User: The target is a type II toxin-antitoxin system VapC family toxin from Moraxella.

Target sequence: MTKLLIDTDVMIKLTRGNNQAIQLLNTYQKQHQLCVSSINRYELLIGSRNKSELKDLLELLTFFNTLSLNNEIAQMAEKLIIDYNLSHNLQLADALIASTALVNDVGLLSRNKKDFQYTDKINLISYPNS

Starting nanobody, numbered sequentially like the target: QVQLVETGGGSVQAGDSLTLSCAASERLFLLKAIGWYRQVPGKEREPVAALRFFGGRTNYADSVEGRFTISRDNAKNTMYLRMSSLKPEDTAVYYCAAELPGEDGGITRYWGQGTQVTVSS

Reply: Every structure, and every gain, loss or lack of change described here, is estimated by computation rather than measured.

User: What does K32W do in the binder's CDR1?

Reply: It is predicted to be harmful. Lys32 hydrogen-bonds to the target's Asn19 and Gly17 backbone and rests against Ile22, whereas the tryptophan variant cannot be placed reliably. A rigid ring probably cannot reproduce the reach of lysine's flexible, amine-tipped chain. The starting design remains the template, the best design so far, on which changes are made.

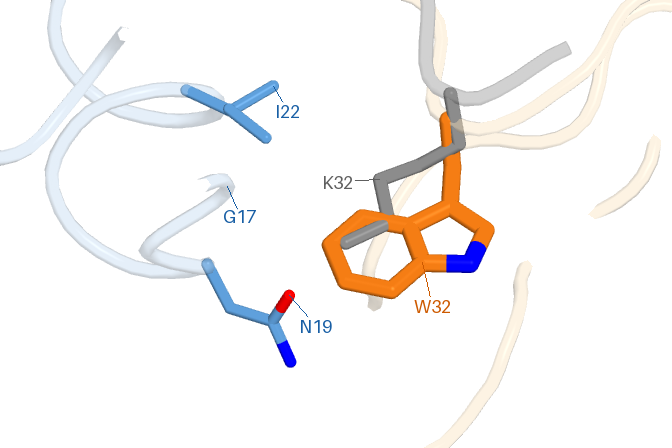
K32W beside target Gly17, Asn19 and Ile22, with the old side chain gray, the new one orange and target residues blue. The close-ups each come from a single predicted structure, whose polar contacts are dashed; the description keeps to bonds found in a majority of the models.

User: What about F53N with F54L, in CDR2?

Reply: That pair is predicted to be very harmful, so the template stays. Phe53 only grazes target Phe63, but Phe54 lies against Leu14, Thr15, Gly17, Ile22 and Leu60 of the target. The variant has no dependable binding arrangement. Losing the broad ring from that largely hydrophobic patch is a plausible cause, though the two changes cannot be separated here.

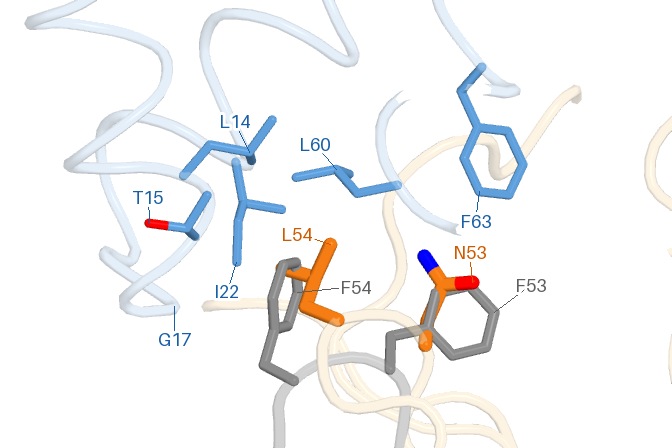
F53N and F54L with target Leu14, Thr15, Gly17, Ile22, Leu60 and Phe63.

User: And F53I alone?

Reply: This is predicted to be harmful and is dropped. The binder's placement becomes uncertain, which Phe53's faint contact with target Phe63 does not explain. The ring may help shape CDR2.

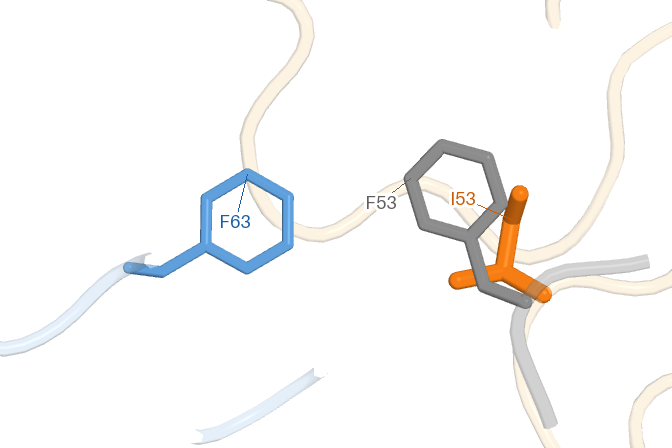
F53I beside target Phe63.

User: How does L28Y in CDR1 fare with G105P in CDR3?

Reply: Together they are predicted to be harmful, and neither is kept. Leu28 has no consistent target contact, Gly105 just brushes target Asn19, and the variant gives no trustworthy geometry to compare. Proline might restrict the loop, or tyrosine might fit poorly, but the contacts cannot decide between these.

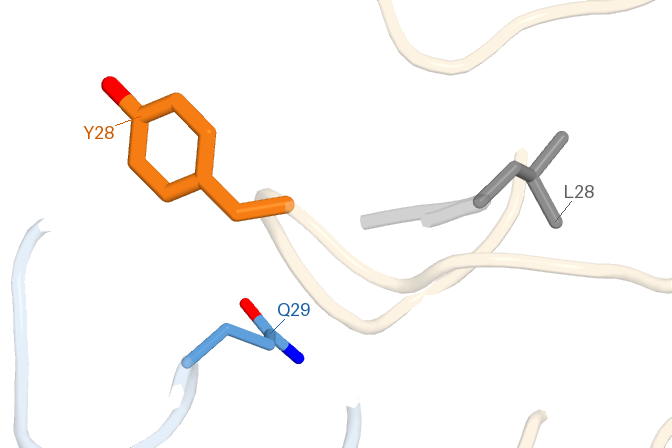
L28Y near target Gln29, with the variant laid onto the template's pose.

User: What happens with F29L and L30Y in CDR1?

Reply: The variant is predicted to be harmful, leaving the template as it is. Phe29 sits against target Gln29, Leu34 and Phe63. Leu30 meets target Leu14 and Leu25 while its backbone hydrogen-bonds to Asn26. Neither replacement can be located with confidence. Shrinking one hydrophobic side chain while making its neighbor larger and more polar may spoil their joint fit against the target's helices.

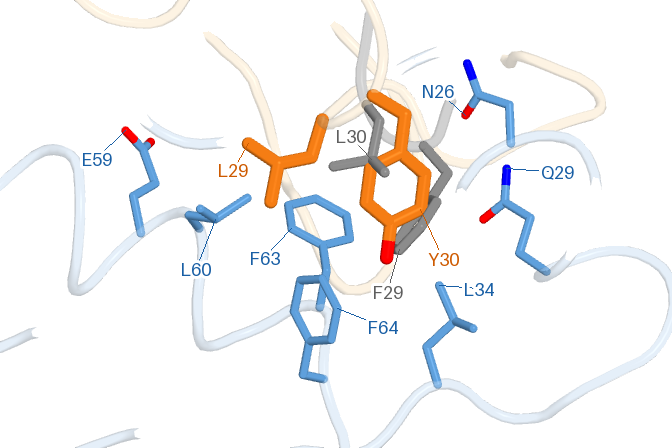
F29L and L30Y with target residues including Asn26, Gln29, Leu34 and Phe63.

User: What about L30M with F54R?

Reply: This combination is predicted to be very harmful and is discarded. Leu30 and Phe54 both cover target Leu14 and nearby nonpolar side chains, and with both replaced, no clear docking emerges. Burying arginine's charge there would probably be costly, although methionine may share the blame.

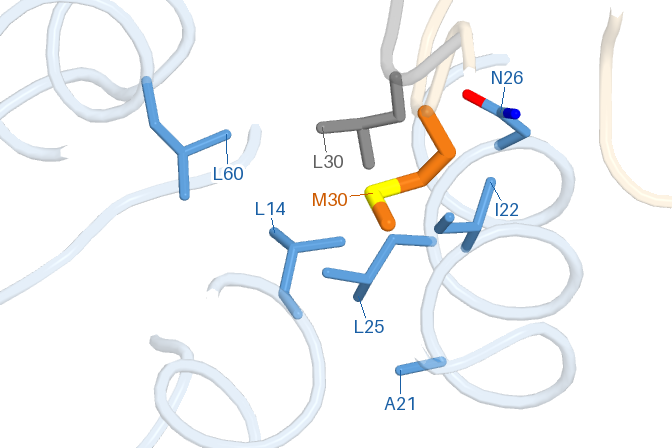
L30M, laid onto the template's pose, among target Leu14, Ala21, Ile22, Leu25, Asn26 and Leu60.

User: Suppose F29Y is paired with P101V in CDR3?

Reply: The pair is predicted to be harmless, with no real gain, so the template is unchanged. Tyr29 only skims target Asn26, Gln29 and Phe63, a looser fit than phenylalanine's. Val101 keeps proline's contacts with target Asn19, Ile22 and Gln23 but lacks its backbone hydrogen bond to Gln23. The salt bridge from binder framework Arg72 to target Glu59 also disappears. The changes could each be neutral or could offset one another.

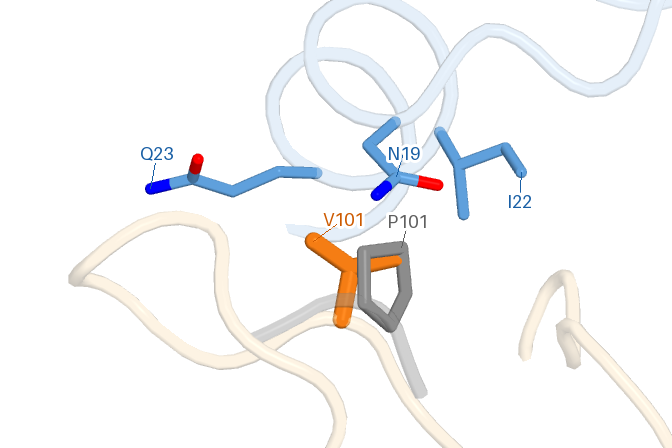
P101V beside target Asn19, Ile22 and Gln23.

User: What do G56S in CDR2 and G105L in CDR3 do?

Reply: They are predicted to be helpful, and this variant becomes the template. Gly56 hardly reaches target Asp56, whereas serine, with its small hydroxyl side chain, hydrogen-bonds to it. Leu105 turns a glancing contact with target Asn19 into a backbone hydrogen bond and lies along Gln20 and Gln23. These additions seem to outweigh the loss of Arg72's salt bridge and of Pro101's packing and hydrogen bond with target Gln23. Neither change can claim the gain alone.

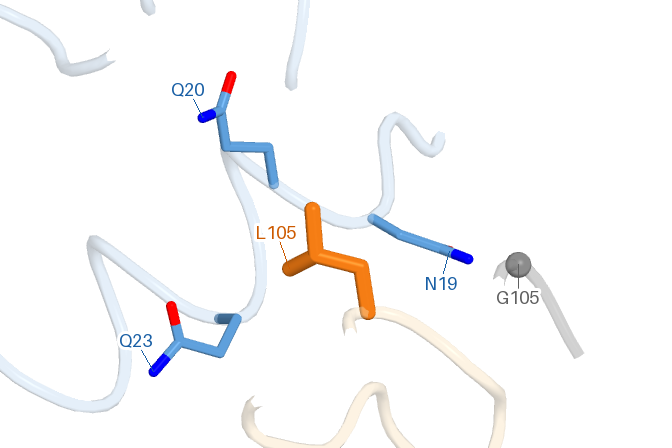
G105L with target Asn19, Gln20 and Gln23, the old binder laid onto the new pose.

User: On that template, what about P101Q and L105N?

Reply: These are predicted to be very harmful and are not kept. Pro101 contacts target Asn19 and Ile22, Leu105 covers target Gln20 and Gln23, and the variant has no well-defined placement. Although this helix is rich in amides, it may be better matched by nonpolar groups resting on its side-chain carbons than by more amides, which must shed water to pack.

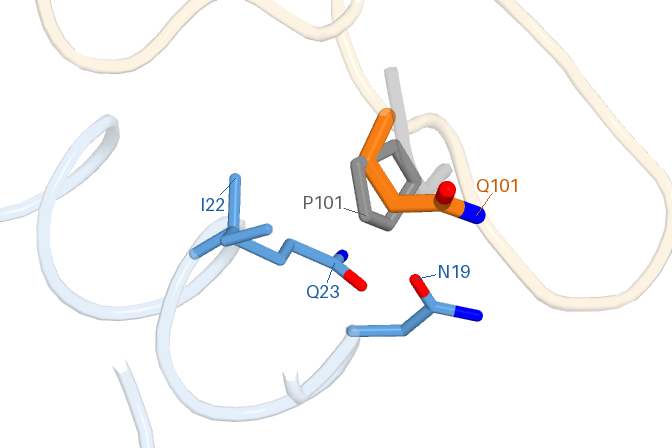
P101Q beside target Asn19, Ile22 and Gln23.

User: And P101V by itself?

Reply: Here it is predicted to be helpful, and it joins Ser56 and Leu105 in the template. Valine keeps the contacts with target Asn19 and Ile22 and adds Gln23, while binder Phe29 gains contacts with target Leu25 and Asn26. A compact, branched side chain appears to fit this helix well. The earlier neutral result came with F29Y and a different template, either of which could have masked the benefit.

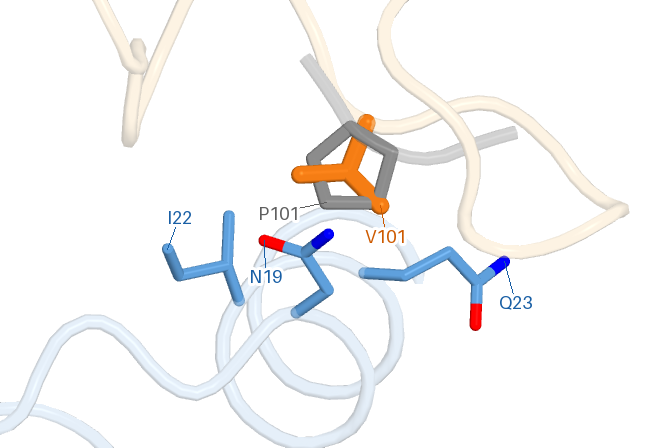
P101V with target Asn19, Ile22 and Gln23.

User: How about V101F with G102I?

Reply: That variant is predicted to be very harmful, so the template holds. The binder docks differently: Phe101 meets target Gly17 instead of Asn19, Ile22 and Gln23, and position 102 shifts its faint contact from target Gln23 to Gly17. The combined bulk may keep CDR3 from seating as before.

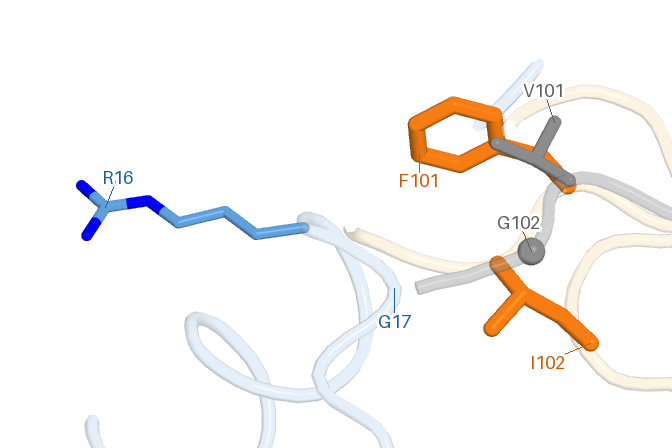
V101F and G102I near target Arg16 and Gly17, the old binder laid onto the new pose.

User: What does L30N do in CDR1?

Reply: It is predicted to be very harmful, and leucine stays. Leu30 touches target Leu14, Leu25 and Phe63, whereas asparagine rests only on Asn26, without the former backbone hydrogen bond. Binder Val101 also loses target Gln23. Binder Arg27 picks up target Phe63, and Phe29 picks up target Leu14 and Phe64, but these do not compensate. Since asparagine is close to leucine in size, its polarity is the likely problem in this hydrophobic patch.

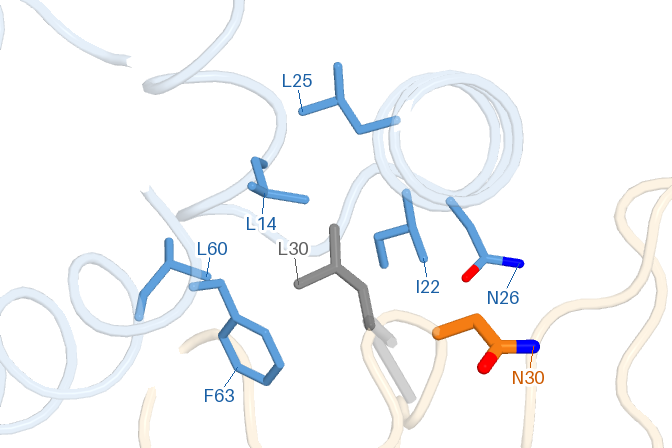
L30N among target Leu14, Ile22, Leu25, Asn26, Leu60 and Phe63.

User: What about G102T in CDR3?

Reply: This change is predicted to be harmless but brings no advantage, so it is not adopted. Threonine, like glycine, only brushes target Gln23.

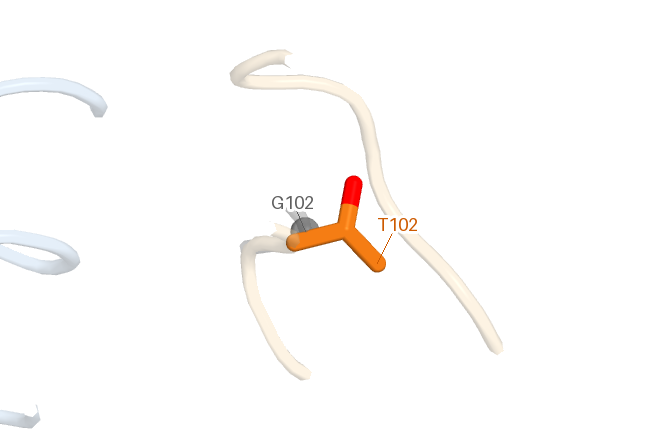
G102T, with no target residue close enough to be drawn.

User: And V101W?

Reply: Tryptophan is predicted to be very harmful, so valine remains. Valine's fit against target Asn19, Ile22 and Gln23 gives way to an unresolved binding arrangement. Along with the variant containing Phe101, this suggests that the site has little room for a large aromatic ring.

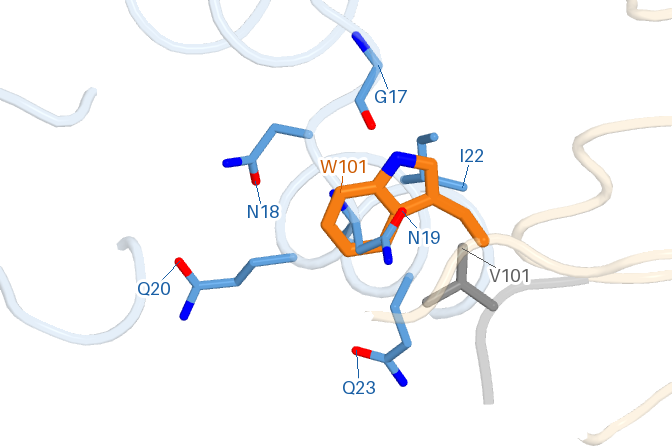
V101W, laid onto the template's pose, near target Gly17, Asn18, Asn19, Gln20, Ile22 and Gln23.

User: What if G102T is combined with G106T, also in CDR3?

Reply: Together they are predicted to be helpful, and both enter the template. The contacts do not explain why: Thr102 still only grazes target Gln23, position 106 has no lasting target contact before or after, and Leu105 loses some packing against target Asn19. Since G102T alone is neutral, G106T seems to matter, by itself or with its partner. Replacing flexible glycines may steady the loop.

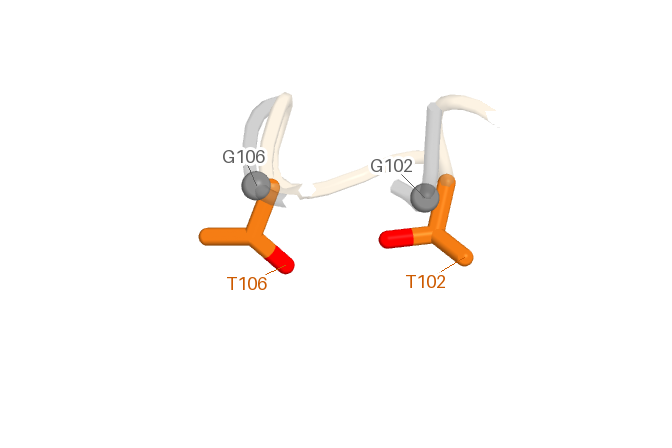
G102T and G106T, with no target residue near enough to be shown.

User: What does F54L do on its own in CDR2?

Reply: It is predicted to be harmful and is left out. Phe54 spans target Leu14, Gly17, Ile22 and Leu60, but leucine contacts only Asp56. Binder Phe53 moves onto target Ile22, and Lys32 loses its contact there. Being hydrophobic is apparently not enough at position 54, where the ring's size and flat shape probably count too.

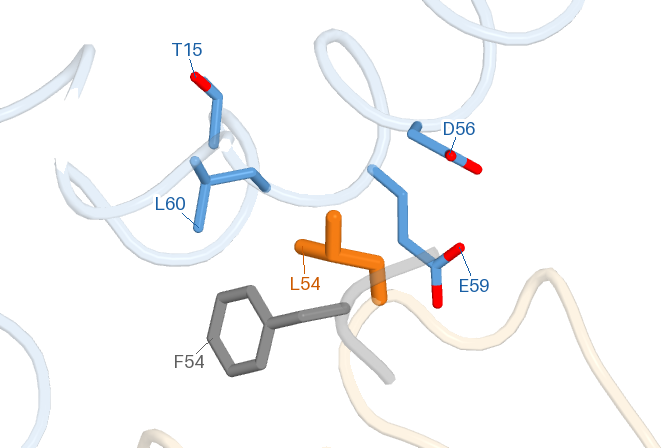
F54L with target Thr15, Asp56, Glu59 and Leu60, the old binder laid onto the new pose.

User: And F53L together with F54L?

Reply: This pair is also predicted to be harmful, so both phenylalanines stay. Phe53 has no persistent target contact in the template, yet Leu53 settles against target Ile22, Leu60 and Phe63, leaving Leu54 with only Thr15. Position 53 thus takes over part of Phe54's patch, seemingly without replacing what the ring provides.

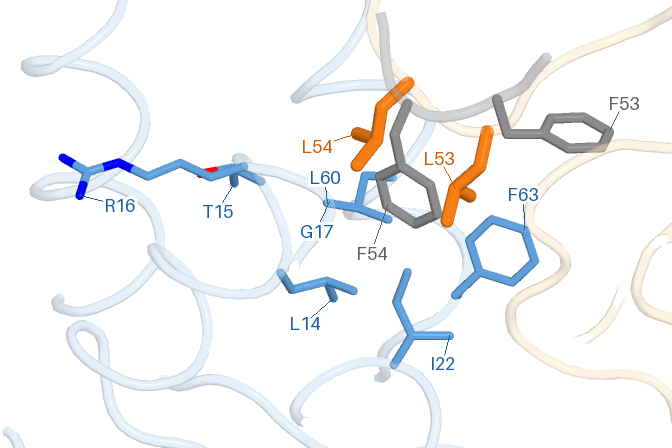
F53L and F54L with target residues including Leu14, Thr15, Ile22, Leu60 and Phe63.

User: Which design is best overall?

Reply: It is the template carrying G56S, P101V, G102T, G105L and G106T. It is predicted to be far better than the start, with moderate confidence in its modelled interface.

Final sequence: QVQLVETGGGSVQAGDSLTLSCAASERLFLLKAIGWYRQVPGKEREPVAALRFFGSRTNYADSVEGRFTISRDNAKNTMYLRMSSLKPEDTAVYYCAAELVTEDLTITRYWGQGTQVTVSS

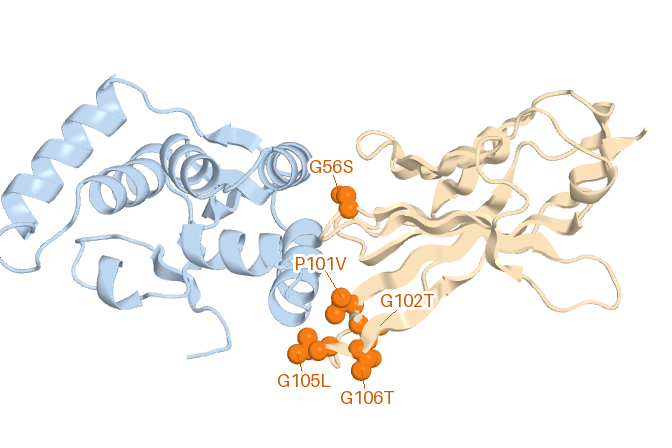
The whole final complex, with the target pale blue, the binder pale orange and side chains that differ from the start as orange spheres.

User: What does this target want from a binder?

Reply: The predictions favor a hydrophobic center made of binder Phe29, Leu30 and Phe54, covering target Leu14, Ile22, Leu25, Leu34, Leu60 and Phe63. Framework Arg72 and Asn74 also lean on target Phe63. Around that center, they favor hydrogen bonds from a long, flexible Lys32 to target Gly17 and Asn19, and from a small, polar Ser56 to target Asp56.

In CDR3, they favor aliphatic side chains along the target helix from Asn19 to Gln23: compact valine at 101 and leucine at 105, though Leu105's benefit is seen only together with Ser56. Phe53 and the threonine pair at 102 and 106 are preferred despite making little direct contact.

The single changes argue against asparagine at 30, tryptophan at 32 or 101, isoleucine at 53 and leucine at 54. Less directly, the paired changes argue against a charge at 54, added bulk across 101 and 102, and polar amides at 101 and 105.